The target is a YlbF family regulator from Bacillota, possibly a single domain of it.

Target sequence: MLEIQKELDQFILTIKNTQVYKEYQLQKSKVKENPDLKRQLDQFRMRNYELQTKHCPDNLYDEMDCFQREYEQFREIPLVHDFLAAELALCRLVQEVSDGVMRAVAEDFE

Starting minibinder: MSPREQLLELAEADRDPEAARRADLPSTMSAPGRLIFHNFLKKLLQDPELSPEERRLARRALEVPLDDIFGFSRAVRELFRAVRARQ

Predicted complex (target, then binder):
Amino acid sequence: MLEIQKELDQFILTIKNTQVYKEYQLQKSKVKENPDLKRQLDQFRMRNYELQTKHCPDNLYDEMDCFQREYEQFREIPLVHDFLAAELALCRLVQEVSDGVMRAVAEDFE
Amino acid sequence: MSPREQLLELAEADRDPEAARRADLPSTMSAPGRLIFHNFLKKLLQDPELSPEERRLARRALEVPLDDIFGFSRAVRELFRAVRARQ
Repeated sequence: MLEIQKELDQFILTIKNTQVYKEYQLQKSKVKENPDLKRQLDQFRMRNYELQTKHCPDNLYDEMDCFQREYEQFREIPLVHDFLAAELALCRLVQEVSDGVMRAVAEDFE
Repeated sequence: MSPREQLLELAEADRDPEAARRADLPSTMSAPGRLIFHNFLKKLLQDPELSPEERRLARRALEVPLDDIFGFSRAVRELFRAVRARQ
């Protein structure tokens, strides 16, 4: 058990009370209630992965450009847009917390 | 298992769609999956067996913005190719 485990648990609860966290949970539940959109989101993720695996990075911008346009249109669907925005915002919050802890002590490692 | 050995396993899984799916590699196309992979990359940069090229490519992947799913996918694949080439 960490020396500061109690304080860490309390901080995690603070994160879970943020509007960013609550918005993510709300949007996640809306997507779960729409299996068709969830399936399409999963398909775009798989498609992107497959394009990167199958093609030389230098020369396949026509196929990747077409996929990117389709993905951008898909992202304009309000439920999709709101979910992806909330998801990204939460990930940015987590990243900022991690970076903030490192910045706070980094000068002590000099 | 060292972070570099784990990277090699992921790079080998990447060569076969069924293995890649079992290793959950397509999840890196989402912001949460990418964030988890970022944590792995940070551990990897501490591995003394990582070559200068592998280290450069891992740093490049960490620099890709979280909302750039296409750029991250490409950067990770370059890293996979580099680690496979050393085997």

All structures and outcomes here are computed by a structural model, so they are plausible but untested predictions.

## Round 1: L25I

Q: What does L25I, which moves a side-chain branch in a binder loop, do?

A: It is predicted to bind better, and is kept. Ile25 rests against target Tyr49 just as leucine did. Binder Pro26 now reaches target Arg45 and binder Met29 reaches target Phe67, so the benefit may come from how the loop settles.

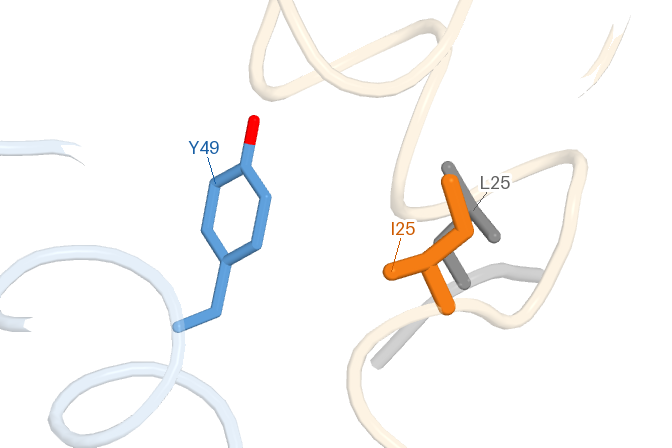
L25I beside target Tyr49, with the old side chain gray, the new one orange and target residues blue. Each close-up shows one of several predicted models, with close polar atoms joined by dashes; the discussion ignores those that don't recur across predictions.

## Round 2: M29E+R77L

Q: How does M29E+R77L fare, adding a charge to that loop and removing one from helix 5?

A: The pair underperforms in silico and is dropped. Binder Met29 lay against target Arg45, Asn48, Phe67 and Tyr71. Glutamate gives up Phe67 but forms a salt bridge with Arg45 and a hydrogen bond to Tyr71. The binder repositions, and its residue 77 trades target Tyr49 and Thr53 for Gln52, Leu60, Tyr61 and Met64. Either edit could be responsible.

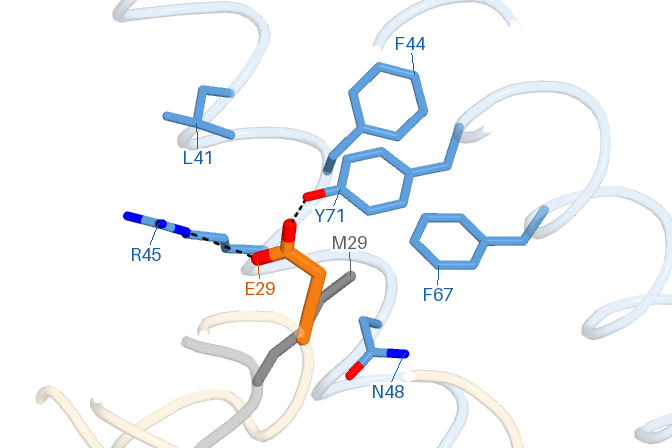
M29E among target Phe44, Arg45, Asn48, Phe67 and Tyr71.

## Round 3: M29E

Q: What happens with M29E alone?

A: It is a predicted loss, so methionine stays. Binder Glu29 hydrogen-bonds to target Asn48 and, through a backbone bond, to Arg45, but leaves Phe67 and Tyr71. In this setting, the polar bonds apparently do not repay the lost aromatic contacts.

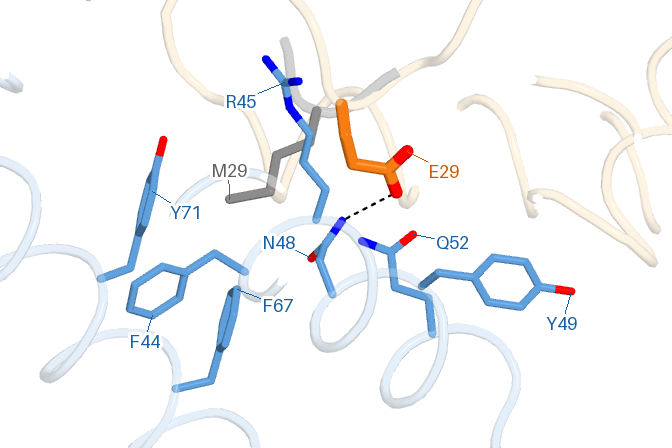
M29E with target Arg45, Asn48, Phe67 and Tyr71.

## Round 4: F70V

Q: How does helix 5 respond to F70V?

A: The design is predicted to bind more weakly and is set aside. Binder Phe70 spans target Phe67, Gln68 and Tyr71, whereas valine touches only Met64. It is probably too short to cover the aromatic patch.

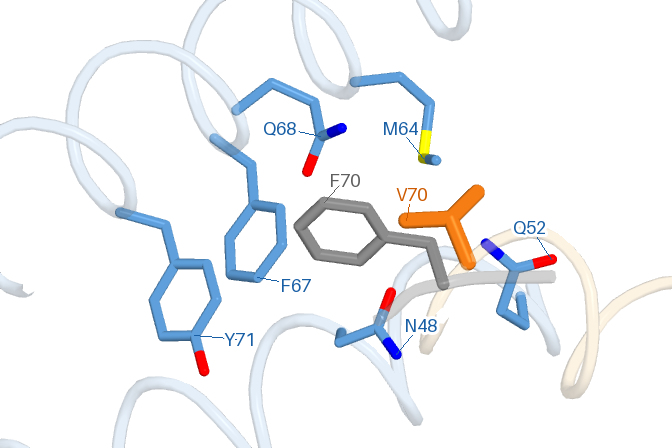
F70V near target Met64, Phe67, Gln68 and Tyr71.

## Round 5: D14N+I69Y+R77W

Q: What comes of D14N in helix 1 with I69Y+R77W in helix 5?

A: The combination underperforms the best design so far in silico and is discarded. Binder Asn14 lacks the backbone hydrogen bond that aspartate made with target Tyr49. Binder Tyr69 keeps target Arg75 but loses Tyr71, while binder Trp77 adds target Gln52 to Tyr49 and Thr53. The individual effects cannot be separated.

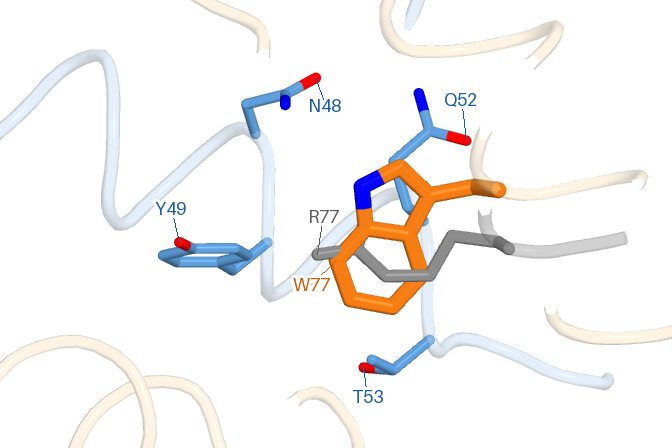
R77W beside target Asn48, Tyr49, Gln52 and Thr53.

## Round 6: A20M+P32K+D67T

Q: What follows from A20M in helix 2, P32K in helix 3 and D67T in a loop?

A: The result is a large predicted loss, and none is kept. The model cannot place this binder reliably. Previously, binder Ala20 touched target Tyr49, binder Pro32 sat against target Glu87 and Cys91, and binder Asp67 formed a salt bridge with target Arg92. Threonine cannot supply that charge, though any of the edits could be to blame.

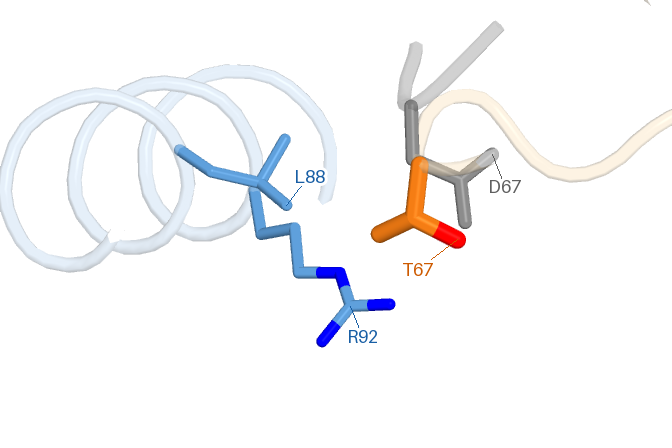
D67T with target Leu88 and Arg92.

## Round 7: M29E+D67E

Q: How do two loop glutamates, M29E+D67E, perform?

A: They are predicted to bind worse and are not carried forward. Binder Glu67 retains target Leu88 and the salt bridge with Arg92. Binder Glu29 hydrogen-bonds to target Asn48 but again misses Phe67 and Tyr71, which, given round 3, could be enough to explain the result.

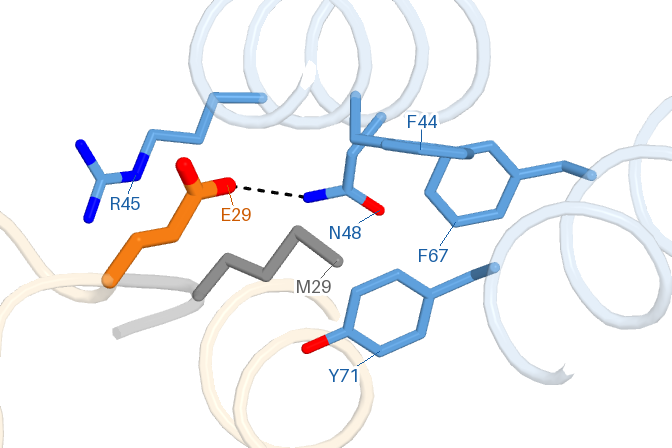
M29E near target Arg45, Asn48, Phe67 and Tyr71.

## Round 8: M29F

Q: What about an aromatic ring at this loop position, M29F?

A: It underperforms in silico, leaving the round 1 design in place. Binder Phe29 keeps target Arg45, Asn48 and Tyr71 and exchanges Phe67 for Phe44. A rigid ring may fit this site less well than flexible methionine.

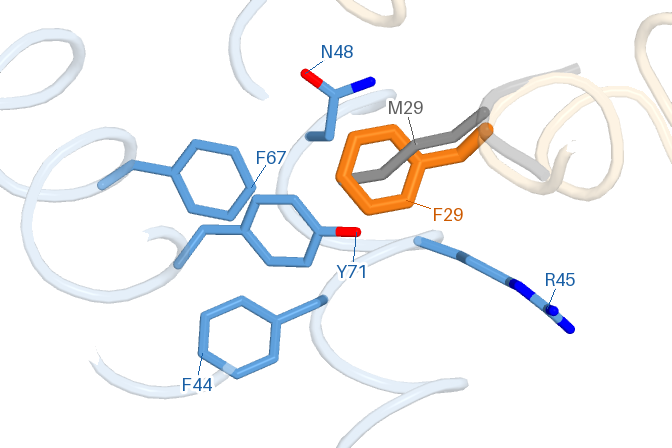
M29F among target Phe44, Arg45, Asn48, Phe67 and Tyr71.

## Round 9: H38R+R77L

Q: What does H38R in helix 3 do together with R77L in helix 5?

A: The pair is a predicted gain, and both are kept. Binder Arg38, like histidine, only grazes target Gln95. The binder moves on the target, and its Leu77 meets target Gln52 and Met64 where arginine met Tyr49 and Thr53. Binder Thr28 gains a hydrogen bond to target Asn48. Leucine beside methionine is a sensible nonpolar match, but neither edit is tested alone.

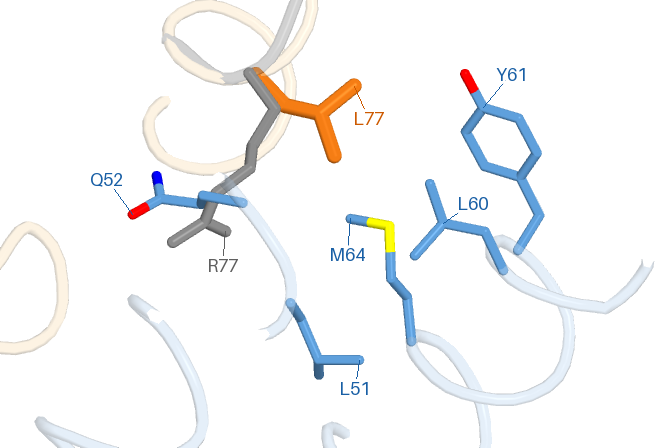
R77L near target Gln52, Leu60, Tyr61 and Met64, with the old binder laid onto the new pose.

## Round 10: A13V+R15T+L77Q

Q: How does A13V+R15T in helix 1 fare with L77Q in helix 5?

A: This design is predicted to bind more weakly and is dropped. Binder Val13 loses alanine's contact with target Tyr49, and position 15 stays marginal. Binder Gln77 holds target Gln52 but not Met64, consistent with a preference for a nonpolar side chain there, although the helix 1 edits may also contribute.

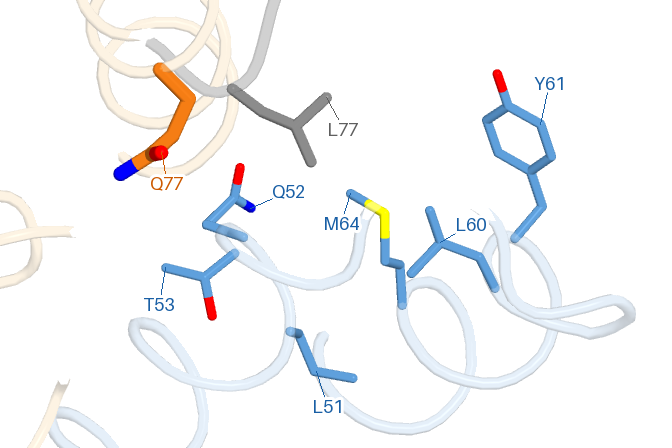
L77Q with target Gln52, Leu60, Tyr61 and Met64.

## Round 11: R38G+F70W

Q: What is the effect of R38G in helix 3 plus F70W in helix 5?

A: It is a predicted loss, and neither is retained. Binder Trp70 keeps target Phe67, Gln68 and Tyr71 and adds a hydrogen bond to Glu72, while binder Gly38 makes no lasting contact. Glycine may loosen the helix, or the larger ring may disturb the fit, since binder Thr28 loses a hydrogen bond to target Gln52.

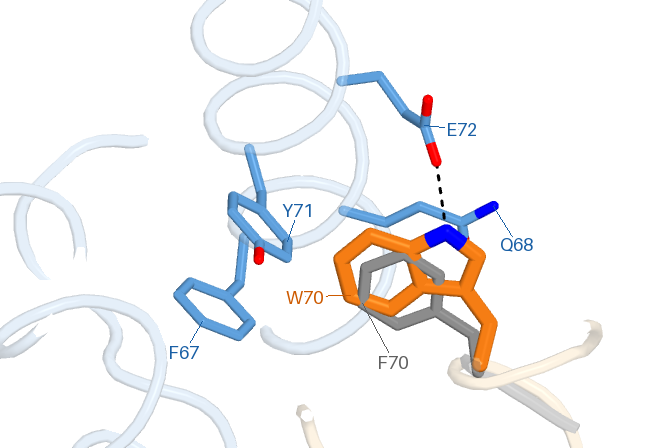
F70W against target Phe67, Gln68, Tyr71 and Glu72.

## Round 12: E12M+M29E+F80L

Q: What happens when loop edit M29E is joined by E12M in helix 1 and F80L in helix 5?

A: The combination outperforms in silico and becomes the best design so far. Binder Glu29 loses target Phe67 but keeps Arg45, Asn48 and Tyr71, with a backbone hydrogen bond to the last. Binder Met12 just brushes target His55, and Leu80 withdraws from phenylalanine's contacts with target Gln52 and Thr53. Binder Leu10 and Ala13 now reach Thr53, so helix 1 may sit better. No single edit earns the credit, but glutamate at 29 is evidently tolerated in this setting.

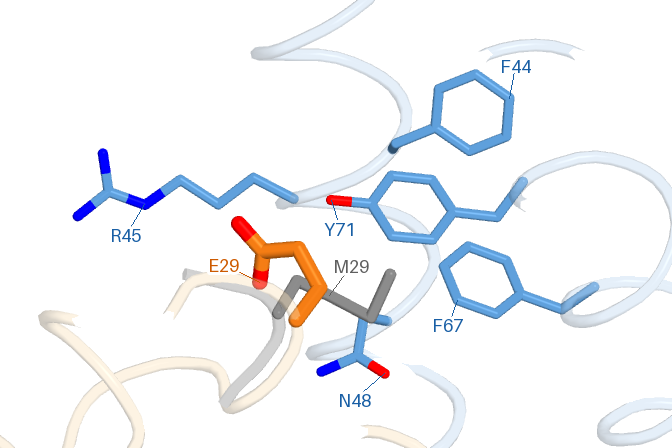
M29E beside target Arg45, Asn48, Phe67 and Tyr71.

## Round 13: R84S

Q: What does R84S, near the end of helix 5, change?

A: It is predicted to bind far worse, so arginine stays. Binder Arg84 hydrogen-bonds to the backbone of target Thr53 and Lys54, and both bonds to and leans on His55. Serine keeps only a bond to His55. Arginine's reach and multiple hydrogen-bond donors probably secure this end of the interface.

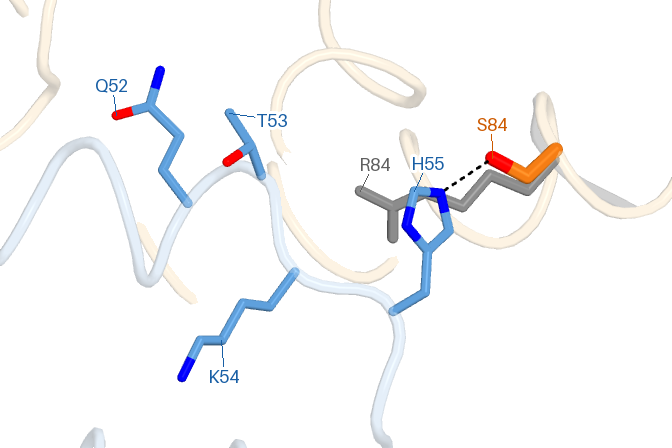
R84S with target Gln52, Thr53, Lys54 and His55.

## Round 14: V76H

Q: How does V76H in helix 5 turn out?

A: It brings a large predicted loss and is discarded. Binder His76 presses against target Gln52, which valine hardly reached. However, binder Leu10 loses target Tyr49, and binder Ala13 and Asp14 lose target Thr53. The bulkier, more polar ring may displace helix 1.

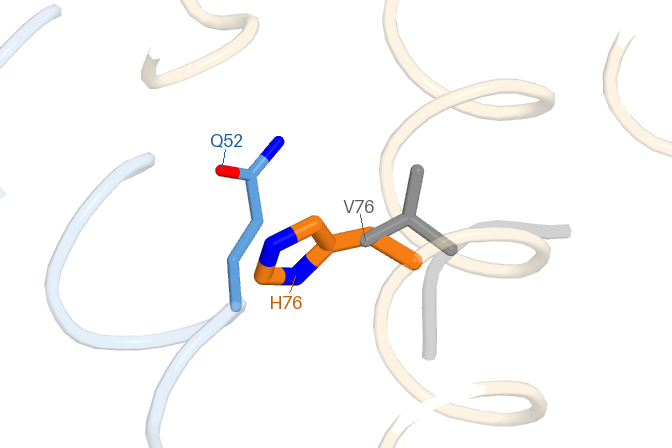
V76H next to target Gln52.

## Round 15: P26F+T28V+A31P

Q: What results from loop edits P26F+T28V with A31P in helix 3?

A: The design underperforms heavily in silico and is dropped. No dependable binding arrangement emerges. Before, binder Pro26 made a backbone hydrogen bond with target Gln52, binder Thr28 bonded to target Asn48 and Gln52, and binder Ala31 nestled against target Leu88 and Cys91. Valine lacks threonine's hydroxyl, and moving prolines may reshape the backbone, but the cause is unresolved.

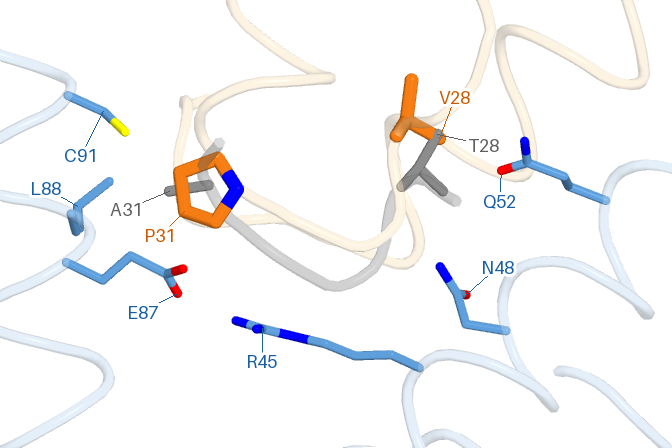
A31P and T28V with target Asn48, Gln52, Leu88 and Cys91.

## Round 16: D67E

Q: What does loop edit D67E do by itself?

A: It is predicted to bind worse, and aspartate remains. Both binder side chains touch target Leu88 and form a salt bridge with Arg92. Elsewhere, binder Ser27 loses a hydrogen bond to the backbone of target Tyr49, but the local contacts do not explain the outcome.

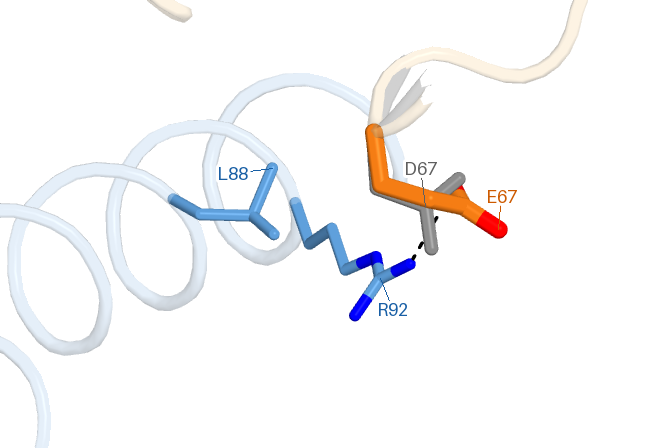
D67E facing target Leu88 and Arg92.

## Round 17: I25L

Q: What happens when I25L restores the loop's original leucine?

A: It is predicted to bind far more tightly, and is kept. Either binder side chain only skims target Tyr49, and the new contact between binder Leu80 and target Gln52 hardly accounts for so large a change. Set beside round 1, this suggests that the preferred residue depends on the surrounding sequence and pose.

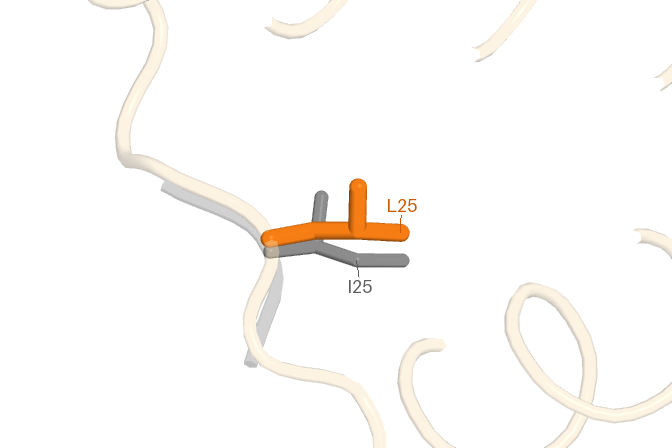
I25L, with no target residue close enough to be drawn.

## The final design

The round 17 design is the best overall. It carries E12M+M29E+H38R+R77L+F80L, has a confidently modelled interface, and is predicted to bind far better than the start.

Final sequence: MSPREQLLELAMADRDPEAARRADLPSTESAPGRLIFRNFLKKLLQDPELSPEERRLARRALEVPLDDIFGFSRAVLELLRAVRARQ

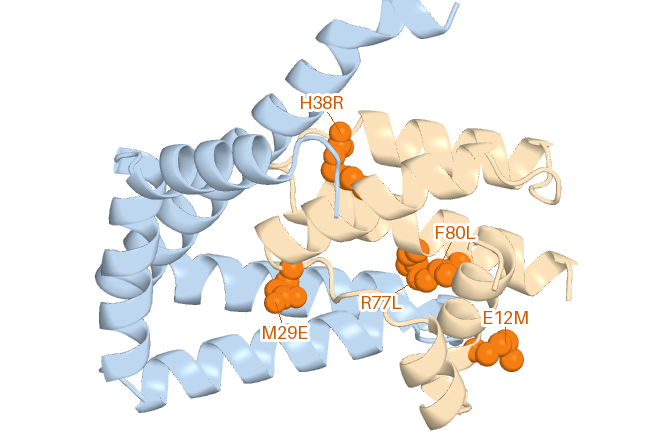
The final complex, with the target pale blue, the binder pale orange and side chains that differ from the start as orange spheres.

## What the predictions favor

Around target Thr53, Lys54 and His55, the predictions favor a long hydrogen-bond donor, binder Arg84, with Leu10, Ala13 and Asp14 of helix 1 close by. At target Asn48 and Gln52, they favor a loop offering small polar side chains, binder Ser27 and Thr28, though neither is tested alone.

The target's nonpolar patches suit matching side chains: binder Phe70 on target Phe67 and Tyr71, binder Leu77 on target Leu60, Tyr61 and Met64, and binder Ala31, Pro32 and Leu35 around target Cys91. Target Arg92 pairs with binder Asp67, which is preferred to the longer glutamate, and target Asp99 pairs with binder Lys42.

The predictions argue against serine at binder position 84, histidine at 76, valine at 70 and phenylalanine at 29. They also warn against changing several residues at once in and around the loop leading into helix 3. The choice between methionine and glutamate at 29, or leucine and isoleucine at 25, appears to depend on context and deserves retesting whenever the pose moves.